Residue Swaps in a Minibinder for a Hemerythrin-like Protein

The target is a hemerythrin-like domain-containing protein from a Halobacteriovoraceae bacterium.

Target sequence: MENIEQPFEQEDFPYEDKEYERVEDLIMWEHHQIEDKLVRAISGEGLSVNERRDLFNDVKKEILHHMNAEEYTYYQEIPGVNDVSKEQIRESKQEHHQIKLIMSELDDVAVENPDWKAKLQVLCEDIKHHHREEEEEFLEHTKEEWSDEKSQKICQNFLKAKKKANF

Starting binder sequence: SREEIVEKFLRELDEEVARFEERVRRVLEKARENGGGDEERVERRIRWVREVFLRYLALPYRRLLYLLRAQ

Computed backbone of the complex, before any changes:
């Protein structure tokens, strides 16, 4: 009985692979993609050890590019937005730092080691928590306050920052 | 075990529904405090709250399916 419900499909949520005009929608899409890939790596279903390692290395680069783009573009534009404090931005950057530390620790664990999967699950929960806070504390407020034109400019800068990052 | 995976899913689902209800209530309460302000603004906020809810509802379901197949 093969894939009756197609569990790897993303049909159950509103975001899909396309070009986004607003930075908030692009960030929401990238959050979903990162989290879905982490869940796939944790599962390991249909993946060899080498494929799991490659998938994790891929998503690690995506996480680094995403966080870097946020810090150099999106976060730089937030000061002054109503209901968002500079302290929240500093805390969010510290959460980025913690995510990088966990990913660095995973580099030292073999995929075959059960501790790899356990630590990847911890990483996934930390990332989910961090993404949820951004969506509720930053994205909600900037999407309400920023015009389409302002968000679109930041979106283009975000994409450029991702392409320039070296990791 | 399968039972632990299902119980975790059901717990996560209950939490997401409760969070969605709380967030919608807060948006509506703030709108009343502002004297029935901009209805378009209220609608935009509720649409965002719904989008977040749908994303976090879909992920627990996909995780459930992945983990059950890995067992």
């Amino acid at each position: 009985m093969e894939n009756i419900e197609q569990p790897f499909e993303q049909e159950d949520f509103p975001y899909e692979d396309k070009e986004y005009e607003r930075v908030e929608d692009l960030i929401m899409w990238e959050h979903h993609q990162i989290e879905d890939k982490l869940v796939r790596a944790i599962s390991g279903e249909g993946l060899s050890v080498n494929e799991r390692r490659d998938l994790f290395n891929d998503v690690k680069k995506e996480i680094l590019h995403h966080m870097n783009a946020e810090e150099y573009t999106y976060y730089q534009e937030i000061p002054g937005v109503n209901d968002v404090s500079k302290e929240q931005i500093r805390e969010s950057k510290q959460e980025h730092h913690q995510i990088k530390l966990i990913m660095s620790e995973l580099d030292d664990v073999a995929v075959e080691n059960p501790d790899w999967k356990a630590k990847l699950q911890v990483l996934c929960e930390d990332i989910k928590h961090h993404h949820r806070e951004e969506e509720e504390e930053f994205l909600e407020h900037t999407k309400e306050e920023w015009s389409d034109e302002k968000s679109q400019k930041i979106c283009q800068n975000f994409l450029k920052a991702k392409k320039k990052a070296n990791f | 075990s399968r039972e632990e995976i299902v119980e975790k899913f059901l717990r996560e689902l209950d939490e997401e529904v409760a969070r969605f209800e709380e967030r919608v209530r807060r948006v509506l309460e703030k709108a009343r405090e502002n004297g029935g302000g901009d209805e378009e603004r209220v609608e935009r906020r509720i649409r965002w709250v719904r989008e977040v809810f749908l994303r976090y509802l879909a992920l627990p379901y996909r995780r459930l399916l992945y983990l059950l197949r890995a067992q």

The structures and the binding outcomes below are all computed; none comes from an experiment.

Do W48R and R62V, two swaps on the binder's second helix, together strengthen or weaken the starting binder's complex with the target?

Prediction: They weaken it, so the starting binder stays as the baseline. There, W48 packs against the target's E24, M28, L139, E140 and K143, and its side chain hydrogen-bonds to the backbone of E135. R62 pairs with the target's D36 and rests on F8 and E9. The mutant's modelled placement is too uncertain to read new contacts. One likely factor is that W48R gives up a broad aromatic surface, but R62V changes too, so the blame can't be divided.

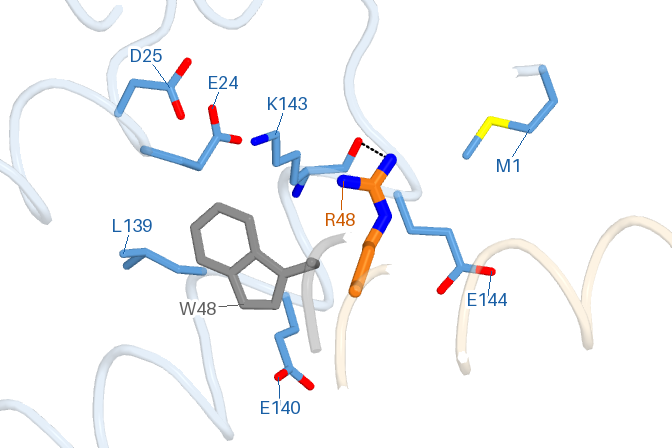
Close-up of W48R, with the old side chain gray, the new one orange and the target's M1, E24, D25, L139, E140, K143 and E144 blue. Only one of the repeated predictions is pictured each time, with dashes for its possible hydrogen bonds; the discussion ignores those that don't recur across predictions.

How would binding to the target shift if the baseline took on R19E on its first helix and Y66W on its second?

Prediction: It would likely weaken, and the baseline is unchanged. R19 forms a salt bridge with the target's E136 and packs on R132, despite the like charge there. Y66 lies against the target's V39, R40 and S43. The model gives no dependable contacts for either new side chain. R19E probably hurts by setting a negative charge where the partner is also negative. Y66W keeps an aromatic ring, and its own effect remains unknown.

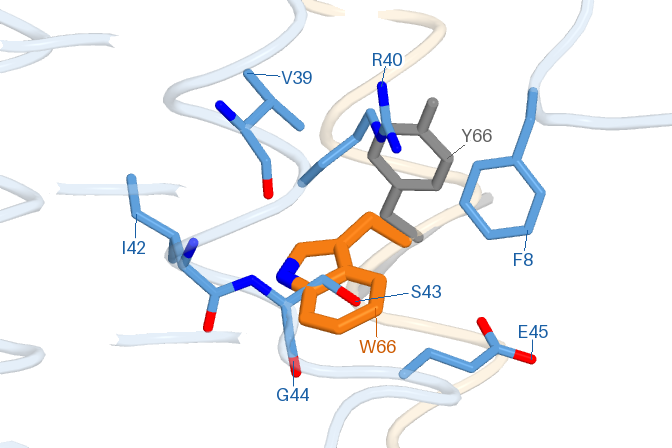
Close-up of Y66W, laid onto the earlier design's pose, with the target's F8, V39, R40, I42, S43, G44 and E45.

Could you be kind and say whether after E51K, A58D and L59H, all on the second helix, the binder attaches to the target better than before?

Prediction: Yes, it attaches better, and this mutant becomes the baseline. E51 hydrogen-bonds to the target's Y15 but sits near D25, which carries the same charge. K51 instead forms a salt bridge with D25 and packs on M28, though it now has K143 nearby. A58 touches D12, while D58 hydrogen-bonds to H32. L59 packs on H32 and E35; H59 keeps only E35. The binder also shifts slightly, bringing L54 to F13 and R55 to Y15. Reversing the charge beside D25 plausibly helps, but the three swaps arrive together.

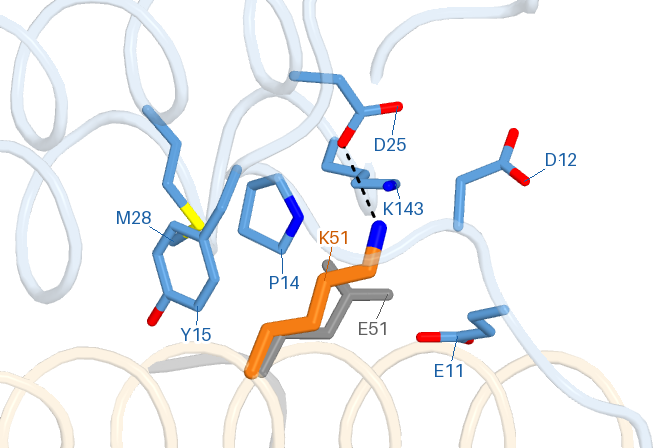
Close-up of E51K, with the target's E11, D12, P14, Y15, D25, M28 and K143.

Does Y56D, on the second helix, strengthen or weaken the complex with the target?

Prediction: It weakens it greatly, and the baseline stays. The side chain of Y56 hydrogen-bonds to the backbone of the target's K128 and R132, and its ring packs on R132. With D56, the model no longer settles on a trustworthy arrangement. Aspartate's negative charge might seem welcome beside two positive residues, but it is small and has no ring. The loss of that aromatic surface is the likelier reason for the drop.

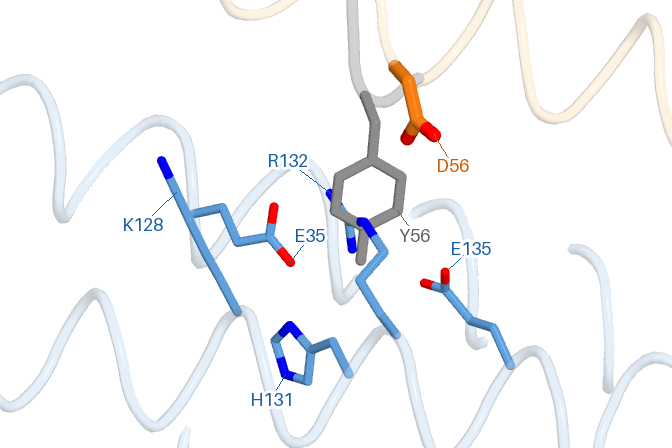
Close-up of Y56D, with the target's E35, K128, H131, R132 and E135.

How would binding to the target shift if the binder took on R19V on its first helix and W48I on its second?

Prediction: It would likely weaken, so the baseline is kept. V19 still packs on the target's R132 but cannot form R19's salt bridge with E136. W48 covers E24, M28, L139, E140 and K143, while I48 reaches only E136 and E140. The whole binder also sits differently, so not every lost contact is due directly to a side chain. A smaller residue at 48 and a missing charge at 19 both fit the result, and this mutant can't separate them.

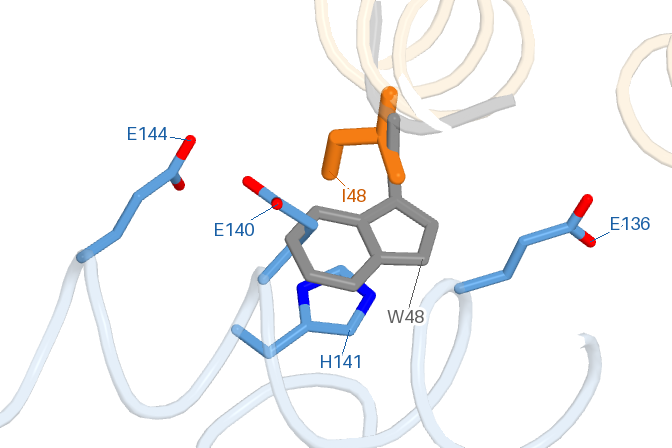
Close-up of W48I, with the old binder laid onto the new pose and the target's E136, E140, H141 and E144.

Could you be kind and say whether after R55L, on the second helix, the binder attaches to the target better than before?

Prediction: No, it attaches far less well, and the baseline holds. R55 forms salt bridges with the target's E35 and E135 while packing on Y15, M28, H31 and H32. L55 leaves no reliably modelled contacts. Leucine can still offer a greasy surface, but it has no charge to answer two glutamates, which is probably why the swap costs so much.

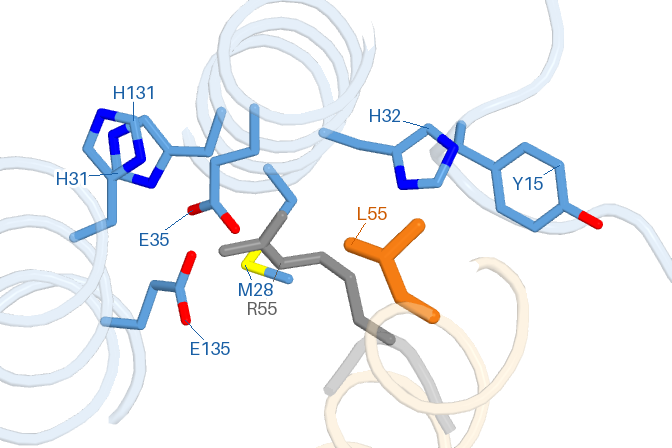
Close-up of R55L, with the target's Y15, M28, H31, H32, E35, H131 and E135.

Does Y56H, on the second helix, strengthen or weaken the complex with the target?

Prediction: It strengthens it, and H56 joins the baseline. Y56 hydrogen-bonds to the backbone of the target's K128 and R132 and packs on R132. H56 still packs on R132, and now hydrogen-bonds to R132 and E135. Histidine is smaller than tyrosine but keeps both an aromatic ring and polar character, which probably lets it suit this mixed-charge spot.

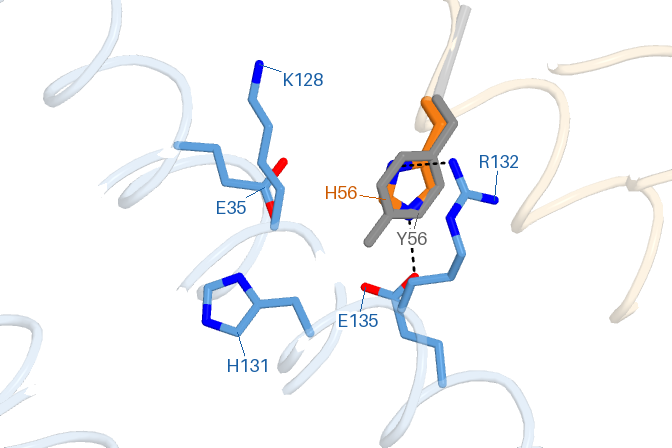
Close-up of Y56H, with the target's E35, K128, H131, R132 and E135.

How would binding to the target shift if the binder took on R55L and H56P, neighbors on the second helix?

Prediction: It would likely weaken by a wide margin, leaving the baseline as it was. R55 bridges to the target's E35 and E135 and packs on M28, H31 and H32; H56 hydrogen-bonds to R132 and E135. Neither replacement has a contact that can be trusted. R55L removes the charge facing those glutamates, as it does when tried alone, so it probably accounts for at least part of the loss. What H56P adds is unclear.

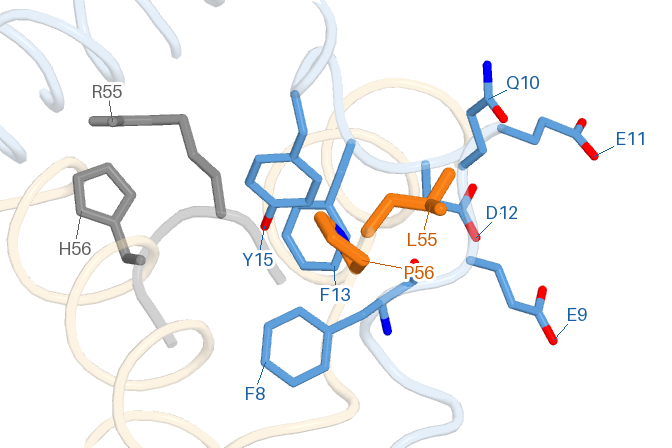
Close-up of R55L and H56P, laid onto the earlier design's pose, with the target's F8, E9, Q10, E11, D12, F13 and Y15.

Could you be kind and say whether after R26K, on the first helix, the binder attaches to the target better than before?

Prediction: No, about as before, and the baseline keeps R26. Neither the arginine nor the lysine holds a steady contact with the target. The swap also preserves the positive charge, so a flat result is unsurprising.

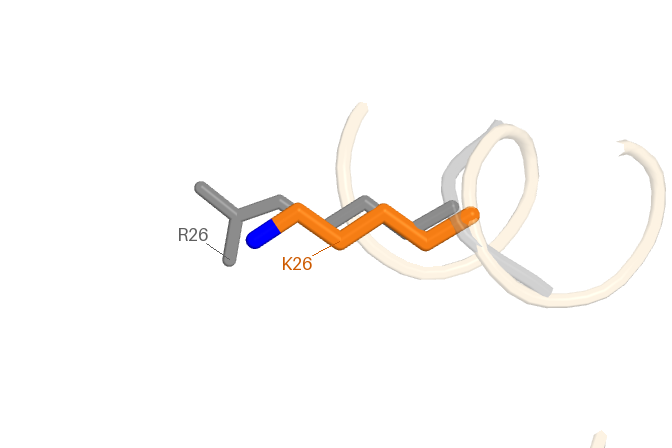
Close-up of R26K, with no target residue close enough to be drawn.

Do D38S, in the loop between the helices, and L67N, near the end of the second helix, strengthen or weaken the complex with the target?

Prediction: They strengthen it, and both enter the baseline. Neither position steadily touches the target, before or after. The contacts therefore don't explain the gain, and the pair doesn't show which swap matters.

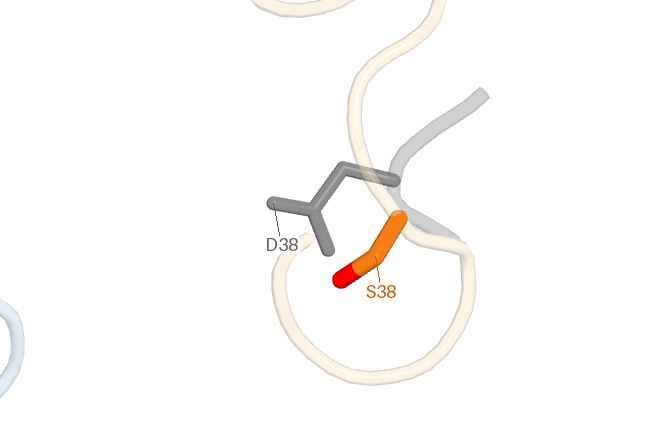
Close-up of D38S, with no target residue close enough to be drawn.

How would binding to the target shift if the binder took on R62F, on the second helix?

Prediction: It would likely weaken severely, and the baseline keeps R62. That arginine forms a salt bridge with the target's D36, whereas F62 has no dependable modelled contact. Phenylalanine brings bulk and a ring but no charge, so the lost attraction to D36 is the probable reason.

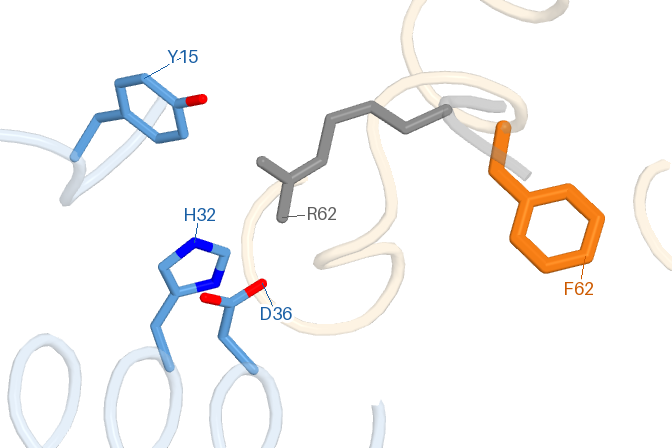
Close-up of R62F, laid onto the earlier design's pose, with the target's Y15, H32 and D36.

Could you be kind and say whether after L10E, on the first helix, and G35E, in the loop, the binder attaches to the target better than before?

Prediction: No, it attaches less well, and the baseline stays. Neither position touches the target in either version. Elsewhere, R23 gains a salt bridge with the target's E136 and R45 gains one with E144, while R44 loses its own with E144 and L54 leaves F8. That exchange doesn't explain the decline. L10E may disturb the binder itself by replacing a greasy residue with a charged one, but this is only an inference.

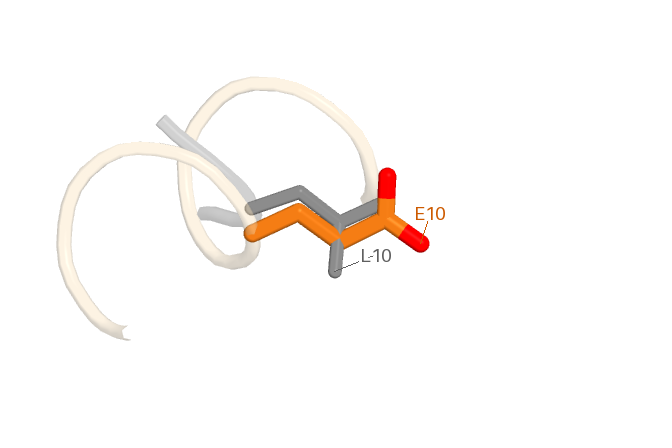
Close-up of L10E, with no target residue close enough to be drawn.

Do R50A and R55S, both on the second helix, strengthen or weaken the complex with the target?

Prediction: They weaken it greatly, and the baseline is retained. R50 forms a salt bridge with the target's D12; A50 has no steady contact. R55 bridges to E35 and E135 and packs on F13, M28, H31 and H32, while S55 only grazes M28 and H32. K51 also stops packing on D12. Two positive charges facing acidic residues disappear together, a likely cause, though their shares can't be told apart here.

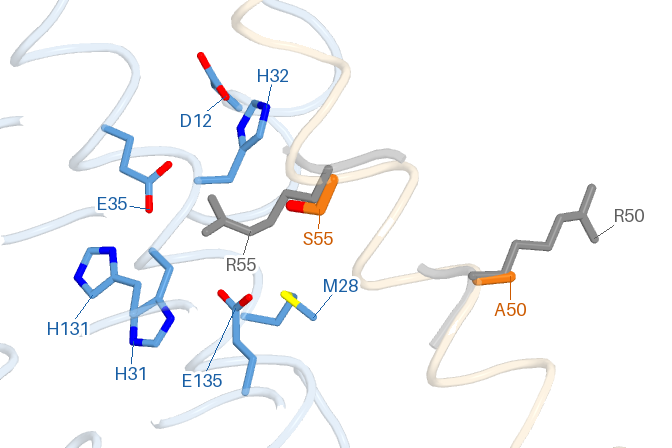
Close-up of R55S and R50A, with the target's D12, M28, H31, H32, E35, H131 and E135.

How would binding to the target shift if the binder took on R45N and R50K, both on the second helix?

Prediction: It would likely weaken, so the baseline is unchanged. K50 preserves the salt bridge with the target's D12. R45 hydrogen-bonds to H141, whereas N45 hydrogen-bonds to E144 and packs on it. K30 gains a salt bridge with E144 as R44 loses one, and L65 now reaches E5. On balance these contacts don't account for the loss. Asparagine's missing positive charge in an acidic area may contribute.

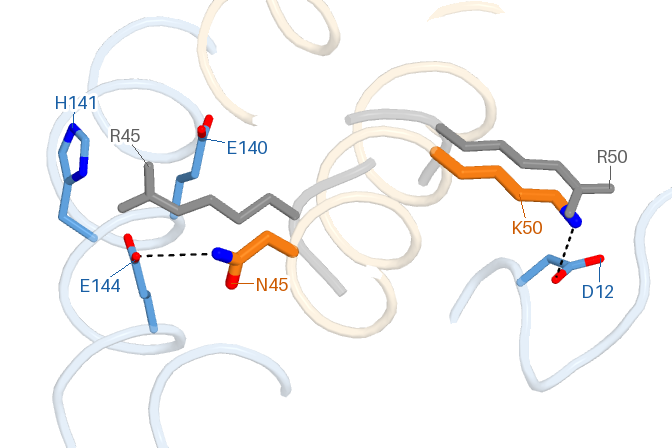
Close-up of R45N and R50K, with the target's D12, E140, H141 and E144.

Could you be kind and say whether after E16F, on the first helix, and R45L, on the second, the binder attaches to the target better than before?

Prediction: No, it attaches far less well, and the baseline remains. E16 forms a salt bridge with the target's R132, and R45 hydrogen-bonds to H141. The model places neither new side chain with confidence. Both swaps trade a charged residue for a greasy one, which probably suits these polar surroundings poorly, but the damage can't be assigned to one of them.

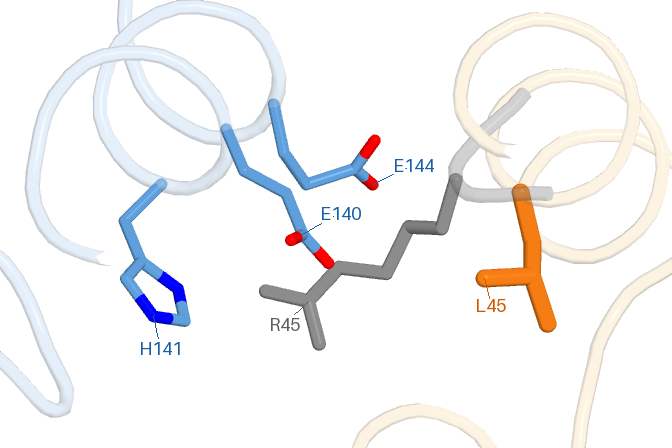
Close-up of R45L, laid onto the earlier design's pose, with the target's E140, H141 and E144.

Does R62L, on the second helix, strengthen or weaken the complex with the target?

Prediction: It weakens it greatly, and R62 stays in the baseline. The arginine's salt bridge with the target's D36 has no replacement that can be read from the model. Leucine, like phenylalanine at this position, is uncharged, so the missing attraction to D36 is again the likely reason.

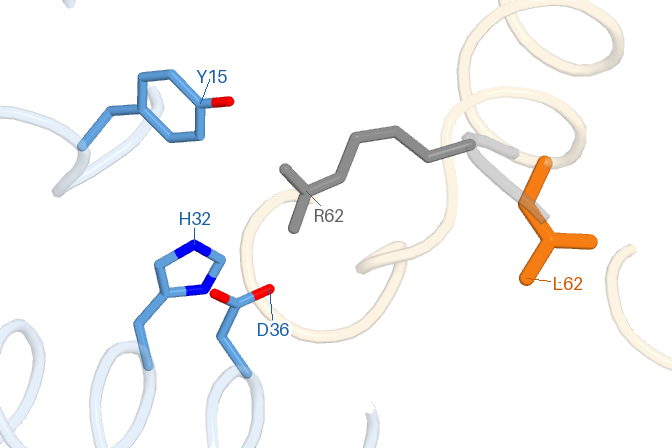
Close-up of R62L, laid onto the earlier design's pose, with the target's Y15, H32 and D36.

How would binding to the target shift if the binder took on R41K and R63E, both on the second helix?

Prediction: It would probably strengthen, and both swaps are carried forward in the baseline. R41 packs on the target's E144 and forms a salt bridge with it, but K41 hardly reaches it. R63 has no steady contact, while E63 packs on V39 with the like-charged E125 nearby. R23 gains a salt bridge with E136, R45 gains one with E144, and L57 meets F8; K30 and R44 lose salt bridges with D83 and E144. These mixed changes don't clearly explain the gain, nor which swap brings it.

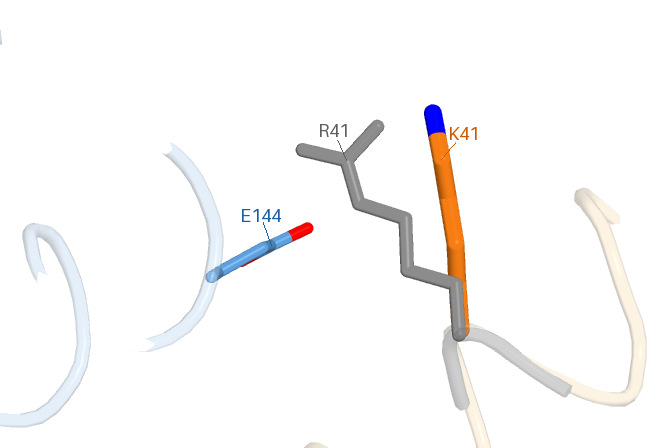
Close-up of R41K, with the target's E144.

Could you be kind and say whether after E15G on the first helix, G35E in the loop and I46L on the second helix, the binder attaches to the target better than before?

Prediction: No, it attaches less well, and the baseline stands. None of the three positions steadily touches the target before or after. Around them, R23 loses its salt bridge with the target's E136, V52 leaves E135 and R55 leaves F13, while K30 regains D83. The lost contacts fit a weaker complex, but they don't reveal which swap is responsible.

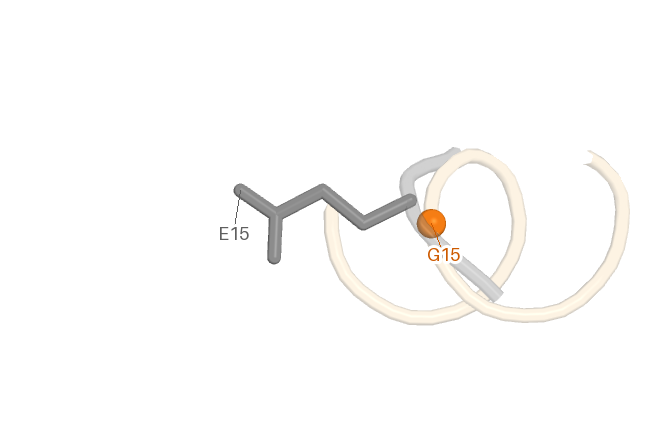
Close-up of E15G, with no target residue close enough to be drawn.

The best design overall is therefore the baseline carrying D38S, R41K, E51K, Y56H, A58D, L59H, R63E and L67N. Its predicted binding is far better than the starting binder's.

Final binder sequence: SREEIVEKFLRELDEEVARFEERVRRVLEKARENGGGSEEKVERRIRWVRKVFLRHLDHPYRELLYNLRAQ

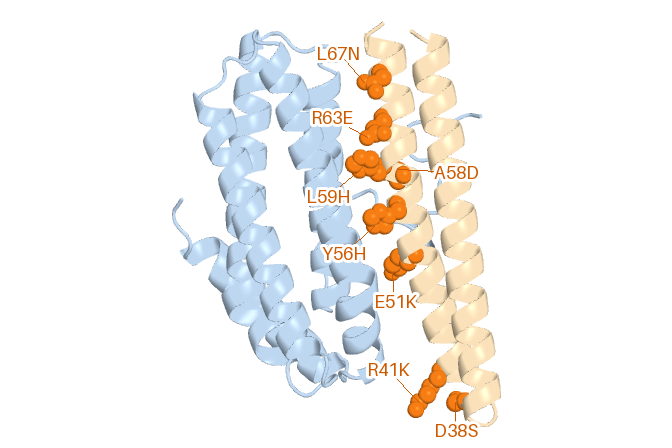
The whole final complex, with the target pale blue, the binder pale orange and the side chains that differ from the start shown as orange spheres.

What does this target want from a binder? Above all, the predictions favor positive side chains facing its many acidic residues. Position 55 is the clearest case: arginine answers E35 and E135, and leucine alone is costly. Position 62 also favors arginine, since phenylalanine and leucine each fail alone. Its partner is less fixed, though, because in the final model R62 meets E5 rather than D36.

Position 56 favors a polar aromatic residue, with histidine ahead of tyrosine and aspartate far behind. Tryptophan at 48 covers a broad patch of the target, and the mutants lacking it do worse, but always with a second swap present. The same caution applies to keeping arginine at 19 and 45 and glutamate at 16. At 50, a positive charge facing D12 looks sensible, though it is never tested alone.

Lysine at 51 beside D25, with D58 and H59, belongs to a group that helps as a whole. So do K41 with E63, and S38 with N67, the last pair without touching the target. G35E is best avoided for now, as it appears only in weaker mutants, each time in company. The predictions advise against placing greasy or negative side chains opposite the target's glutamates and aspartates. Whether any of these designs truly binds remains unknown.